Editing a minibinder against a FlgN family protein

The starting design was a 91-residue, three-helix minibinder that laid its first helix across a helical face of the target, a FlgN family protein from Thermodesulfobium. All structures and binding effects described here were computed, so however plausible they seem, they remain predictions.

Target sequence: MKLLDDAVDILEQEKDILIADDVKGLVEITQKKEKVFKLLENALKNRRFLPSEKKEVLSRLEEIKKLNERNMHLLSVAKALNEYTLKICGIPMLEGKPIQNFSFEAKI

Starting binder sequence: MSEEKGTDAILEPIAIKLSVEDLIEALKSGNVTKEDKEELKELDKRIKALKKEVDEIYEEDPNSKDTQSLYSYFMSVVKNFKIVKRRIKRN

In silico complex, binder last:
């Protein structure tokens, strides 16, 4: 089913966007993801499957679930790093070092 | 950000429903294996986790057609699962 492939492809694109910390890209991919997942829901929700098709669909849905959980984790890490950066920049506690040294953020 | 949670909540009830159908077939055939019983336990965990997510979605937007459809579909899946769970544990 092409929609299952589209969902996987969207989730892999989202991963790359999250790793690159591309905020504009994240907004755009979230809109695409919502559309694809709604189409996929409609295609699956009322369909009967042959036993072999059901096994494949369940395997693909499990893959999609794991990819989405990975991306949710990447998002939570990105948010935590952003909050940590803001705390460091807002508290000039360092020994005169510029808090704007962002090498910490580039390691994803 | 909350849309990442909504995405999982859309497809997960469908996956659970399809898996519950496999357990129904095992009951009908009289061939409930150890693996089927382990799947029952895993599905129970997935349903509990999904309920938290569905409840959050409902709380945020209770009146939308999509939210009410999701909730109704989820409750139907839970109903069938409880029937299957009771039948399997009876044996």
């Amino acid at each position: 089913m092409k929609l299952l492939d589209d969902a996987v492809d969207i989730l892999e694109q989202e991963k790359d966007i999250l790793i690159a910390d591309d905020v504009k890209g994240l907004v755009e991919i979230t809109q695409k993801k919502e559309k694809v997942f709604k189409l996929l829901e409609n295609a699956l929700k009322n369909r009967r499957f042959l036993p072999s098709e059901k096994k494949e669909v369940l395997s693909r849905l499990e893959e999609i679930k794991k990819l989405n959980e990975r991306n949710m984790h990447l998002l939570s890490v990105a948010k935590a790093l952003n909050e940590y950066t803001l705390k460091i920049c807002g508290i000039p506690m360092l020994e005169g070092k510029p808090i704007q040294n962002f090498s910490f953020e580039a390691k994803i | 950000m909350s849309e990442e949670k909504g995405t999982d909540a859309i497809l997960e009830p469908i996956a659970i429903k399809l898996s519950v159908e496999d357990l129904i077939e095992a009951l009908k055939s009289g061939n409930v294996t150890k693996e089927d019983k382990e799947e029952l336990k895993e599905l129970d965990k997935r349903i509990k986790a999904l309920k938290k997510e569905v409840d959050e979605i409902y709380e945020e937007d209770p009146n939308s057609k999509d939210t009410q459809s999701l909730y109704s579909y989820f409750m139907s899946v839970v109903k069938n699962f409880k029937i299957v769970k009771r039948r399997i544990k009876r044996n």

Along the binder's first helix, T7, L11, I14, A15 and L18 covered a nonpolar strip formed by target F37, L40, L44, F49, L58 and L61. Salt bridges flanked it: binder E12 paired with target K65, and binder E21 and D22 with target K54. From the third helix, binder D66 reached target K38 and binder Y73 rested on target K45. Edited positions always belong to the binder, and each variant was compared with the working design, the best one up to that point.

1. Changing T to I at position 7 and L to F at position 18 made predicted affinity much lower. Both side chains kept their neighbours, with binder I7 also reaching target K33 and binder F18 also reaching target V57. However, binder D22 lost its salt bridge to target K54. The rigid ring may have crowded that end of the interface, although the two edits were not separated.

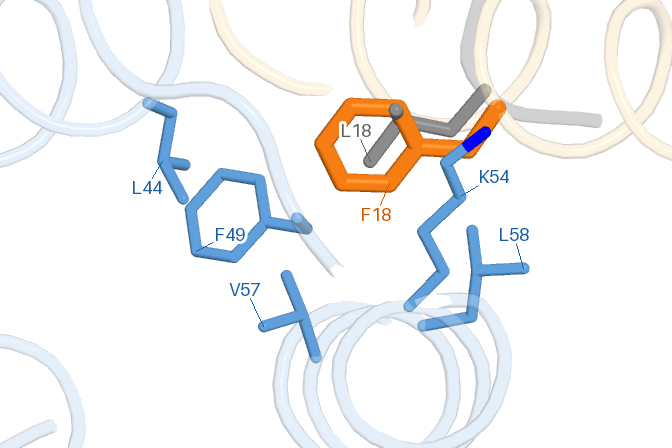
L to F at position 18 beside target F49, K54, V57 and L58, with the old side chain gray, the new one orange and target residues blue. These views use one predicted model apiece and draw its polar contacts as dashes; a bond that most other predictions lack is treated as absent in the text.

2. With E to F at position 12 and D to S at position 22, the variant was expected to reduce affinity greatly. The original acids had paired with target K65 and K54, and neither replacement carried a charge. Losing both salt bridges is a reasonable explanation, but the variant could not be placed reliably on the target, so its contacts were unknown.

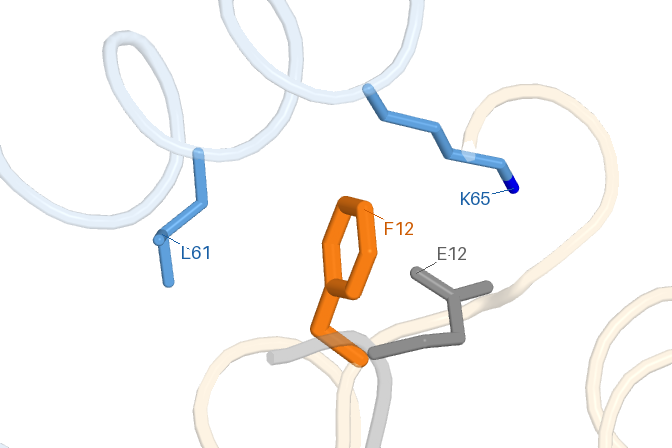
E to F at position 12 near target L61 and K65, overlaid on the earlier design's pose.

3. The edits E to Y at position 4 and D to S at position 8 were expected to enhance affinity. Binder E4 had leaned on target M72, whereas the tyrosine lay against target E14 and L75 and hydrogen-bonded to that glutamate. A ring tipped with a hydroxyl probably suited this mix of nonpolar and acidic surface. Position 8 only grazed the target before and after. This variant became the working design.

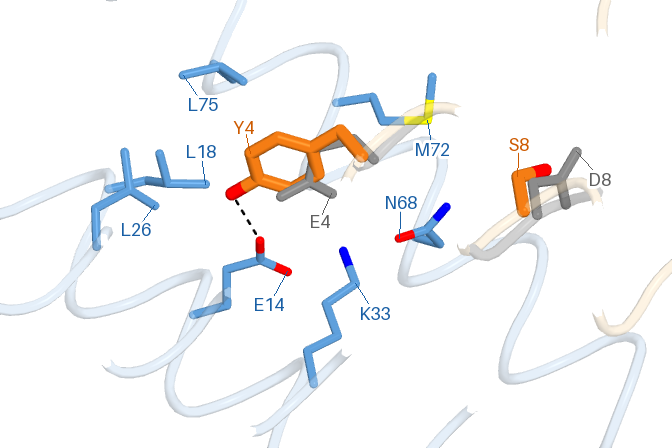
E to Y at position 4 and D to S at position 8, with target E14, N68, M72 and L75.

4. This variant combined Y to V at position 4, L to V at position 11, I to N at position 14 and D to E at position 22, and its predicted affinity was far lower. No dependable model of the complex emerged. Judging from the old contacts, it gave up the tyrosine's hydrogen bond, shortened the side chain among target F37, L40 and L61, and offered a polar amide to target L44.

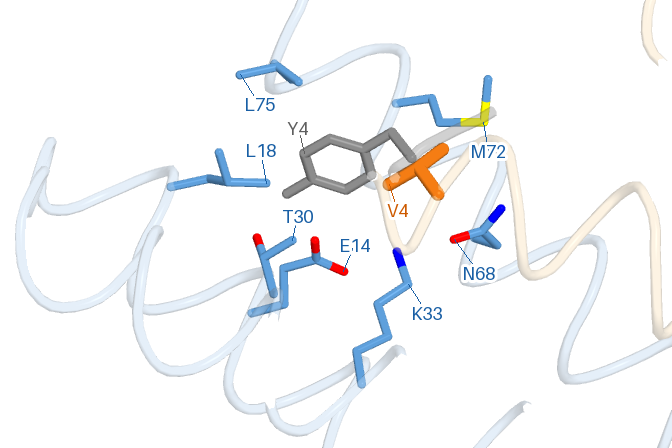
Y to V at position 4 near target E14, M72 and L75, overlaid on the earlier design's pose.

5. After E to D at position 25 and E to A at position 60, predicted affinity was essentially unchanged. These sites, on the first and second helices, had no lasting contact with the target in either form, which probably explains the indifference. The edits were not kept.

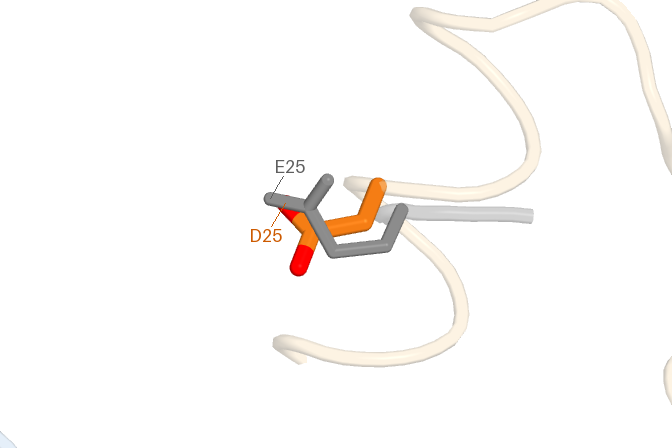
E to D at position 25, with no target residue near enough to draw.

6. Together, I to W at position 10, L to I at position 11, A to G at position 15 and D to E at position 22 were expected to reduce affinity sharply. Binder W10 and I11 both contacted target F37, but binder G15 hardly met target L61, and position 22 lost its salt bridge to target K54. Glycine also tends to destabilize helices, so the added bulk at position 10 may have come with a less stable scaffold.

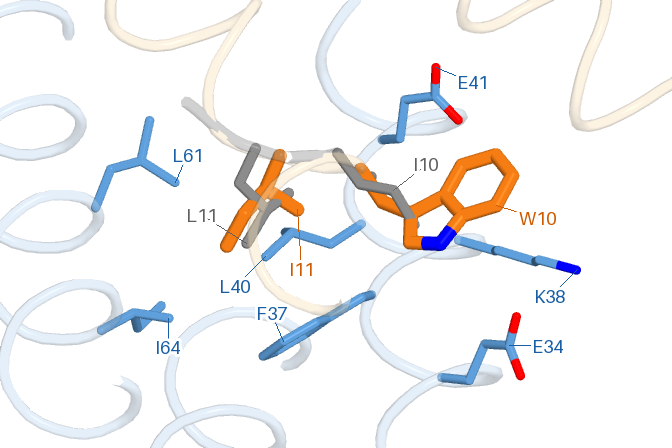
L to I at position 11 and I to W at position 10, with target F37, K38, L40, L61 and I64.

7. For I to K at position 10 with E to D at position 21, predicted affinity was lower. The lysine stayed against target E41, a chemically reasonable partner. The aspartate, one methylene shorter than glutamate, no longer formed a salt bridge with target K54, making lost reach the likelier cause. Binder S69 also lost a hydrogen bond to target K45.

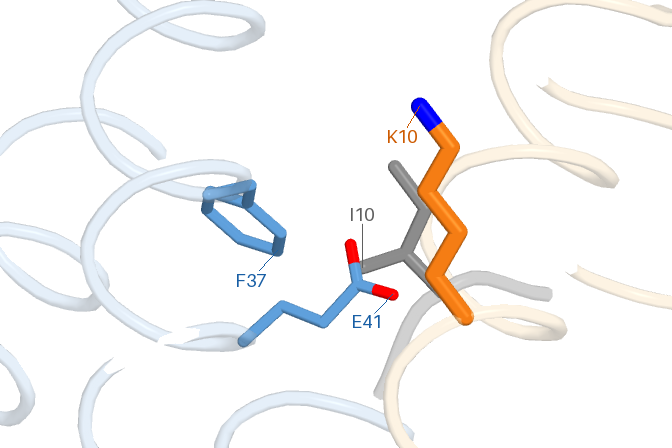
I to K at position 10 beside target F37 and E41.

8. The next variant carried E to Q at position 3, L to Q at position 11, K to E at position 17 and R to K at position 46, and was expected to reduce affinity greatly. Its placement was too uncertain to read contacts from. Binder L11 had sat among target F37, L40 and L61, where burying a polar amide would be costly, so that edit is the leading suspect.

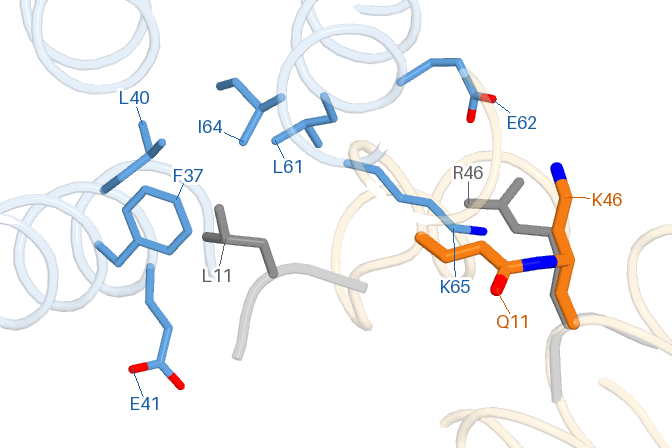
L to Q at position 11 and R to K at position 46 near target F37, L40, L61 and K65, overlaid on the earlier design's pose.

9. With S to Y at position 8 and D to Q at position 66, predicted affinity was higher. Where serine had only brushed target N68, tyrosine lay against target I64 and K65 and hydrogen-bonded to the backbone of target L61. These gains apparently outweighed the loss of the salt bridge from position 66 to target K38 and of the hydrogen bond from binder Y4 to target E14. Both edits entered the working design.

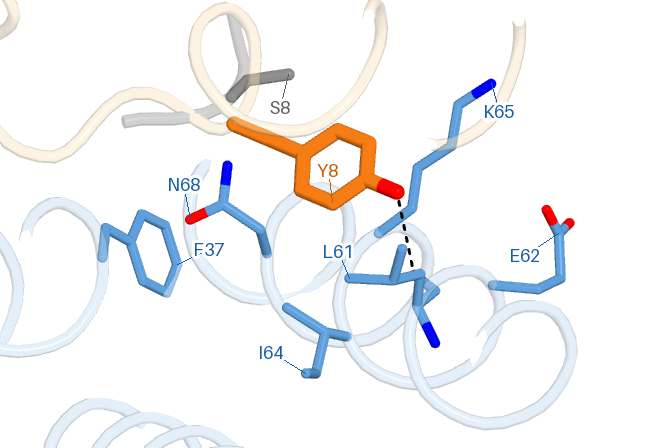
S to Y at position 8 among target L61, I64, K65 and N68.

10. Combining S to R at position 2, A to L at position 15, D to E at position 22 and S to E at position 69 was expected to reduce affinity. Binder L15 gained contact with target L61, E62 and K65, but binder Y8 lost its hold on the same region, perhaps through competition for space. Binder E22 touched target K54 without the former salt bridge. Positions 2 and 69 had little or no contact.

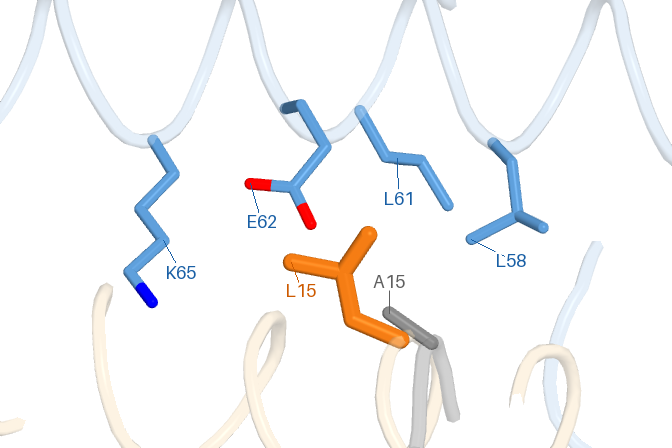
A to L at position 15 facing target L58, L61, E62 and K65.

11. The pair A to S at position 15 and L to I at position 18 gave a much lower predicted affinity. Both positions kept the same neighbours, so their contacts do not explain the drop. Elsewhere, binder Y8 lost its hydrogen bond and its contact with target I64. Serine and isoleucine favor helices less than the residues they replaced, which may have contributed.

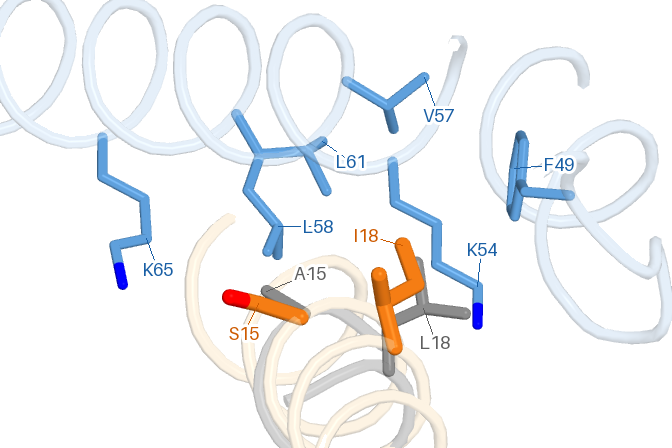
L to I at position 18 and A to S at position 15, with target F49, K54, L58 and L61.

12. Introducing E to A at position 3 and Y to S at position 8 was expected to reduce affinity. Position 3 had little contact either way, while the serine gave up the ring's contacts with target I64 and K65 and its bond to the backbone of target L61. Since binder Q66 remained, this supported the tyrosine as the useful edit in variant 9.

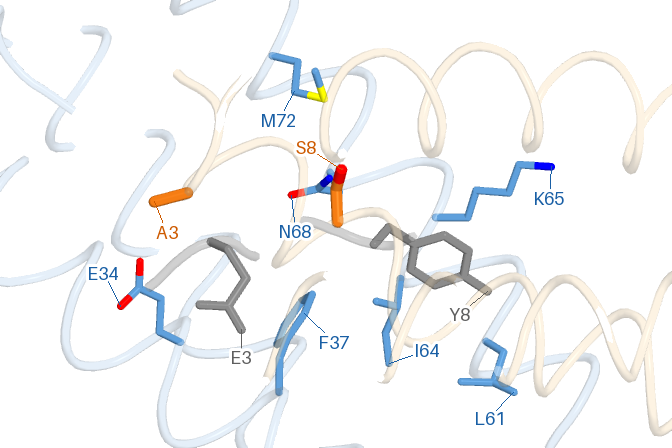
Y to S at position 8 and E to A at position 3, with target E34, L61, I64, K65 and N68.

13. Four edits, T to I at position 7, I to K at position 10, A to M at position 15 and S to M at position 19, were together expected to enhance affinity. Binder M15 spread over target L58, L61, E62 and K65, binder M19 covered target L58, and binder I7 met target F37 and N68. Their smaller predecessors had scarcely reached the surface, so better nonpolar coverage probably helped, even though binder Y8 lost its hydrogen bond. Binder K10 stayed beside target E41. All four were carried forward, including two that had appeared in the rejected variants 1 and 7.

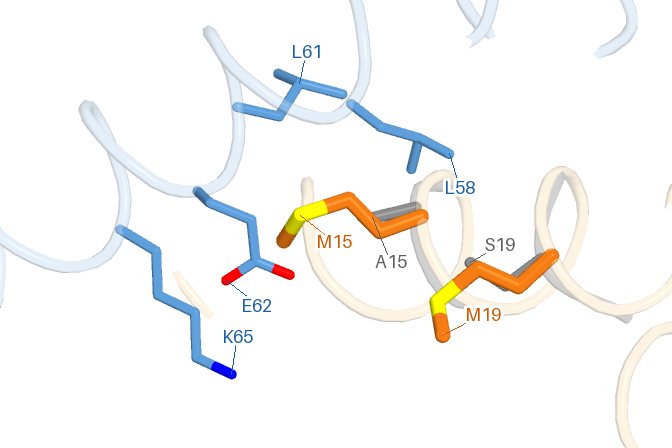
A to M at position 15 and S to M at position 19, with target L58, L61, E62 and K65.

14. With I to P at position 7, E to Y at position 12, M to I at position 15 and D to E at position 22, predicted affinity was far lower. Binder I15 retained only target L61 from methionine's neighbours, and binder Y12 touched target K65 but could not pair with its charge. Proline lacks a backbone amide hydrogen and may have distorted the helix. Position 22 kept its salt bridge this time.

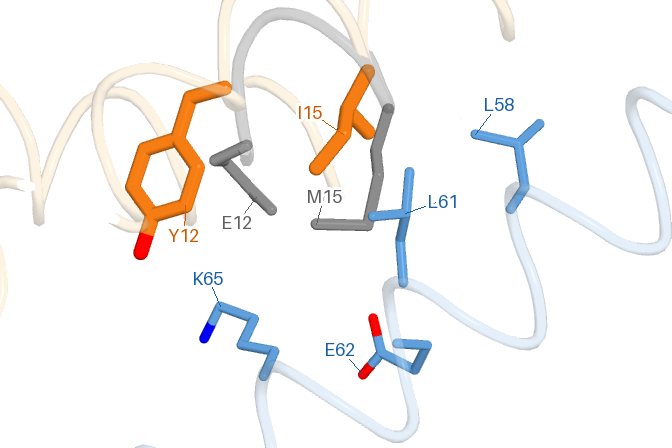
M to I at position 15 and E to Y at position 12, with target L58, L61, E62 and K65.

15. Making Y to S at position 8 and I to L at position 14 was expected to reduce affinity substantially. The serine only skimmed target K65, where the ring had rested, and binder L11 lost contact with target L40. The new leucine kept isoleucine's neighbours, target E41, L44 and K45. Its different branching may have fitted less well, but the contacts leave the size of the loss unexplained.

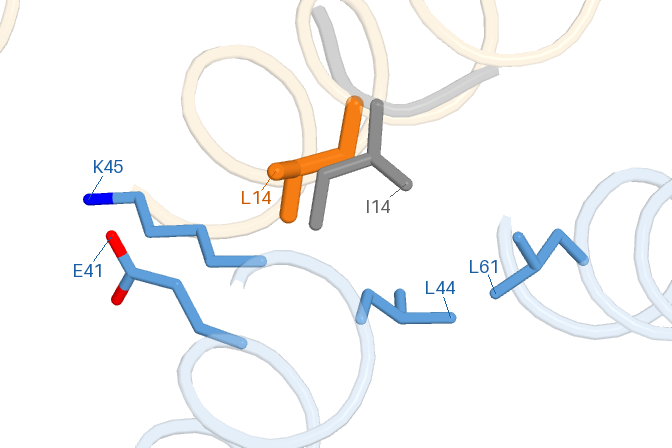
I to L at position 14 beside target E41, L44, K45 and L61.

16. The edits M to S at position 1 and R to E at position 87 left predicted affinity about level. Binder M1, in the terminal loop, had touched target M72 and S76, and losing this apparently mattered little. Position 87, on the third helix, had no steady partner on the target with either charge. The working design stayed as it was.

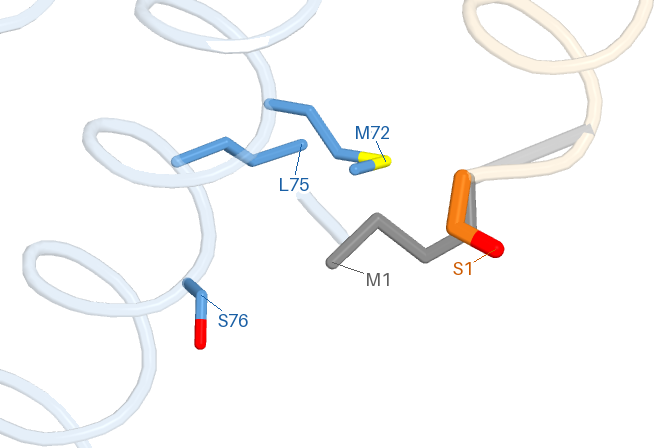
M to S at position 1 near target M72, L75 and S76.

17. This variant joined E to Y at position 3, Y to N at position 4, M to I at position 15 and R to Q at position 46, and predicted affinity was much lower. Binder Y4 had by now settled against target N71, M72 and L75, with hydrogen bonds to target E14 and N68, and asparagine kept almost none of this. Binder I15 again reached only target L61. Positions 3 and 46 lost salt bridges to target K33 and E62, respectively, and a new hydrogen bond from binder Y3 to target E34 evidently did not compensate.

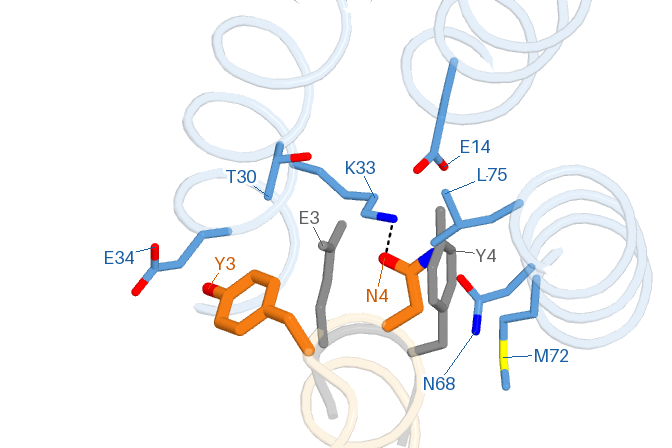
Y to N at position 4 and E to Y at position 3, with target E14, K33, E34, N68 and L75.

18. Taken together, Y to V at position 4, M to T at position 15, D to E at position 22 and R to H at position 46 were expected to reduce affinity greatly. The binder shifted on the target, and each new side chain made only glancing contact. Valine and threonine were probably too short to replace tyrosine and methionine, while positions 22 and 46 lost their salt bridges to target K54 and E62.

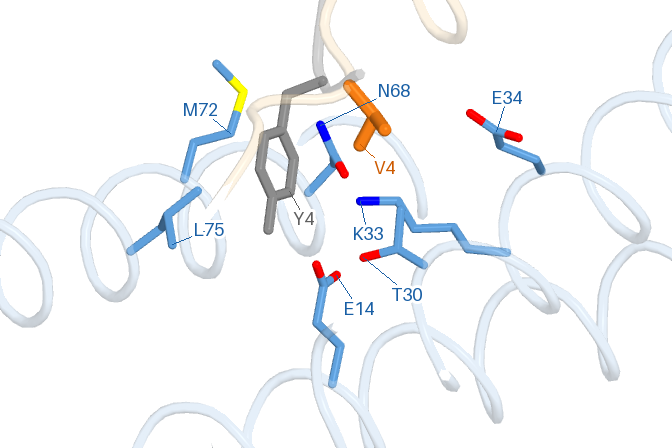
Y to V at position 4 near target E14, K33, N68, M72 and L75.

19. After Y to S at position 8 and E to I at position 21, predicted affinity was far lower. The ring against target K65 was gone, and isoleucine could not replace glutamate's salt bridge to target K54, although binder E25 formed one instead. As in variant 15, binder L11 lost target L40, suggesting that the tyrosine helped seat the middle of the helix.

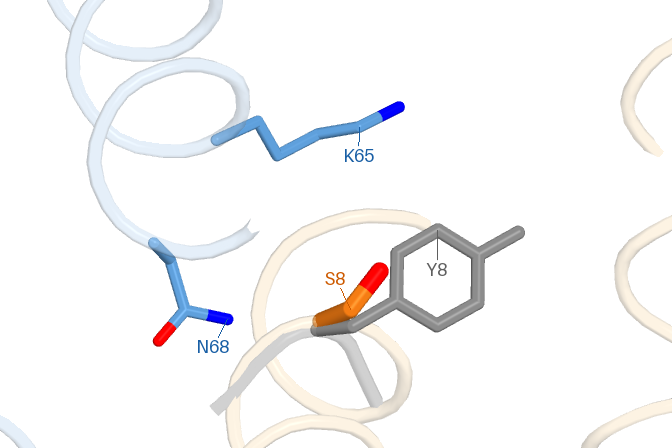
Y to S at position 8 beside target K65 and N68.

The best design overall was variant 13, whose predicted affinity was far higher than that of the starting design. It differed from the start in carrying Y4, I7, Y8, K10, M15, M19 and Q66, and its interface was modelled with confidence.

Final binder sequence: MSEYKGIYAKLEPIMIKLMVEDLIEALKSGNVTKEDKEELKELDKRIKALKKEVDEIYEEDPNSKQTQSLYSYFMSVVKNFKIVKRRIKRN

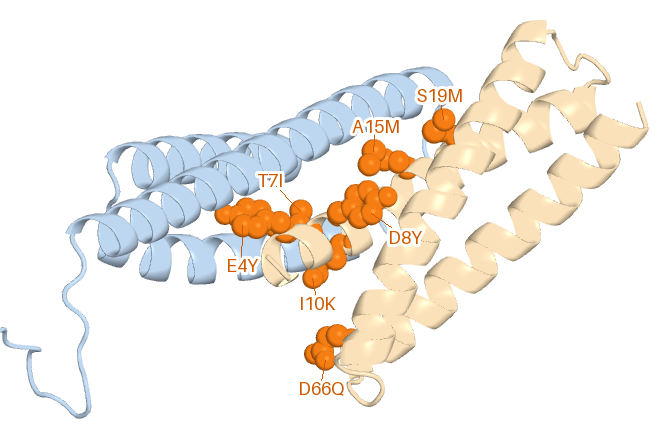
The whole final complex, with the target pale blue, the binder pale orange and side chains that differ from the start as orange spheres.

For this target, the predictions favor a helix that covers the nonpolar strip and pairs with the charges beside it. Near the start of the helix, they favor tyrosine at binder position 4, facing target E14 and L75, and at position 8, facing target K65. Along the strip, they favor keeping binder L11, I14 and L18, and placing a long, flexible, nonpolar side chain at position 15. Methionine served there, in company with binder I7 and M19. At the edge, they favor binder E12 for target K65 and binder E21 and D22 for target K54, with the length of each acid preserved. Positions 1, 25, 60 and 87 appeared tolerant of the edits tried.

The predictions argue against small side chains at positions 4 and 8, polar or reshaped ones at 11, 14 and 18, short or branched ones at 15, glycine or proline within the binding helix, and removal of the acids facing target K54 and K65. Because every variant carried several edits, these preferences are inferred from combinations, and those that recurred deserve the most weight.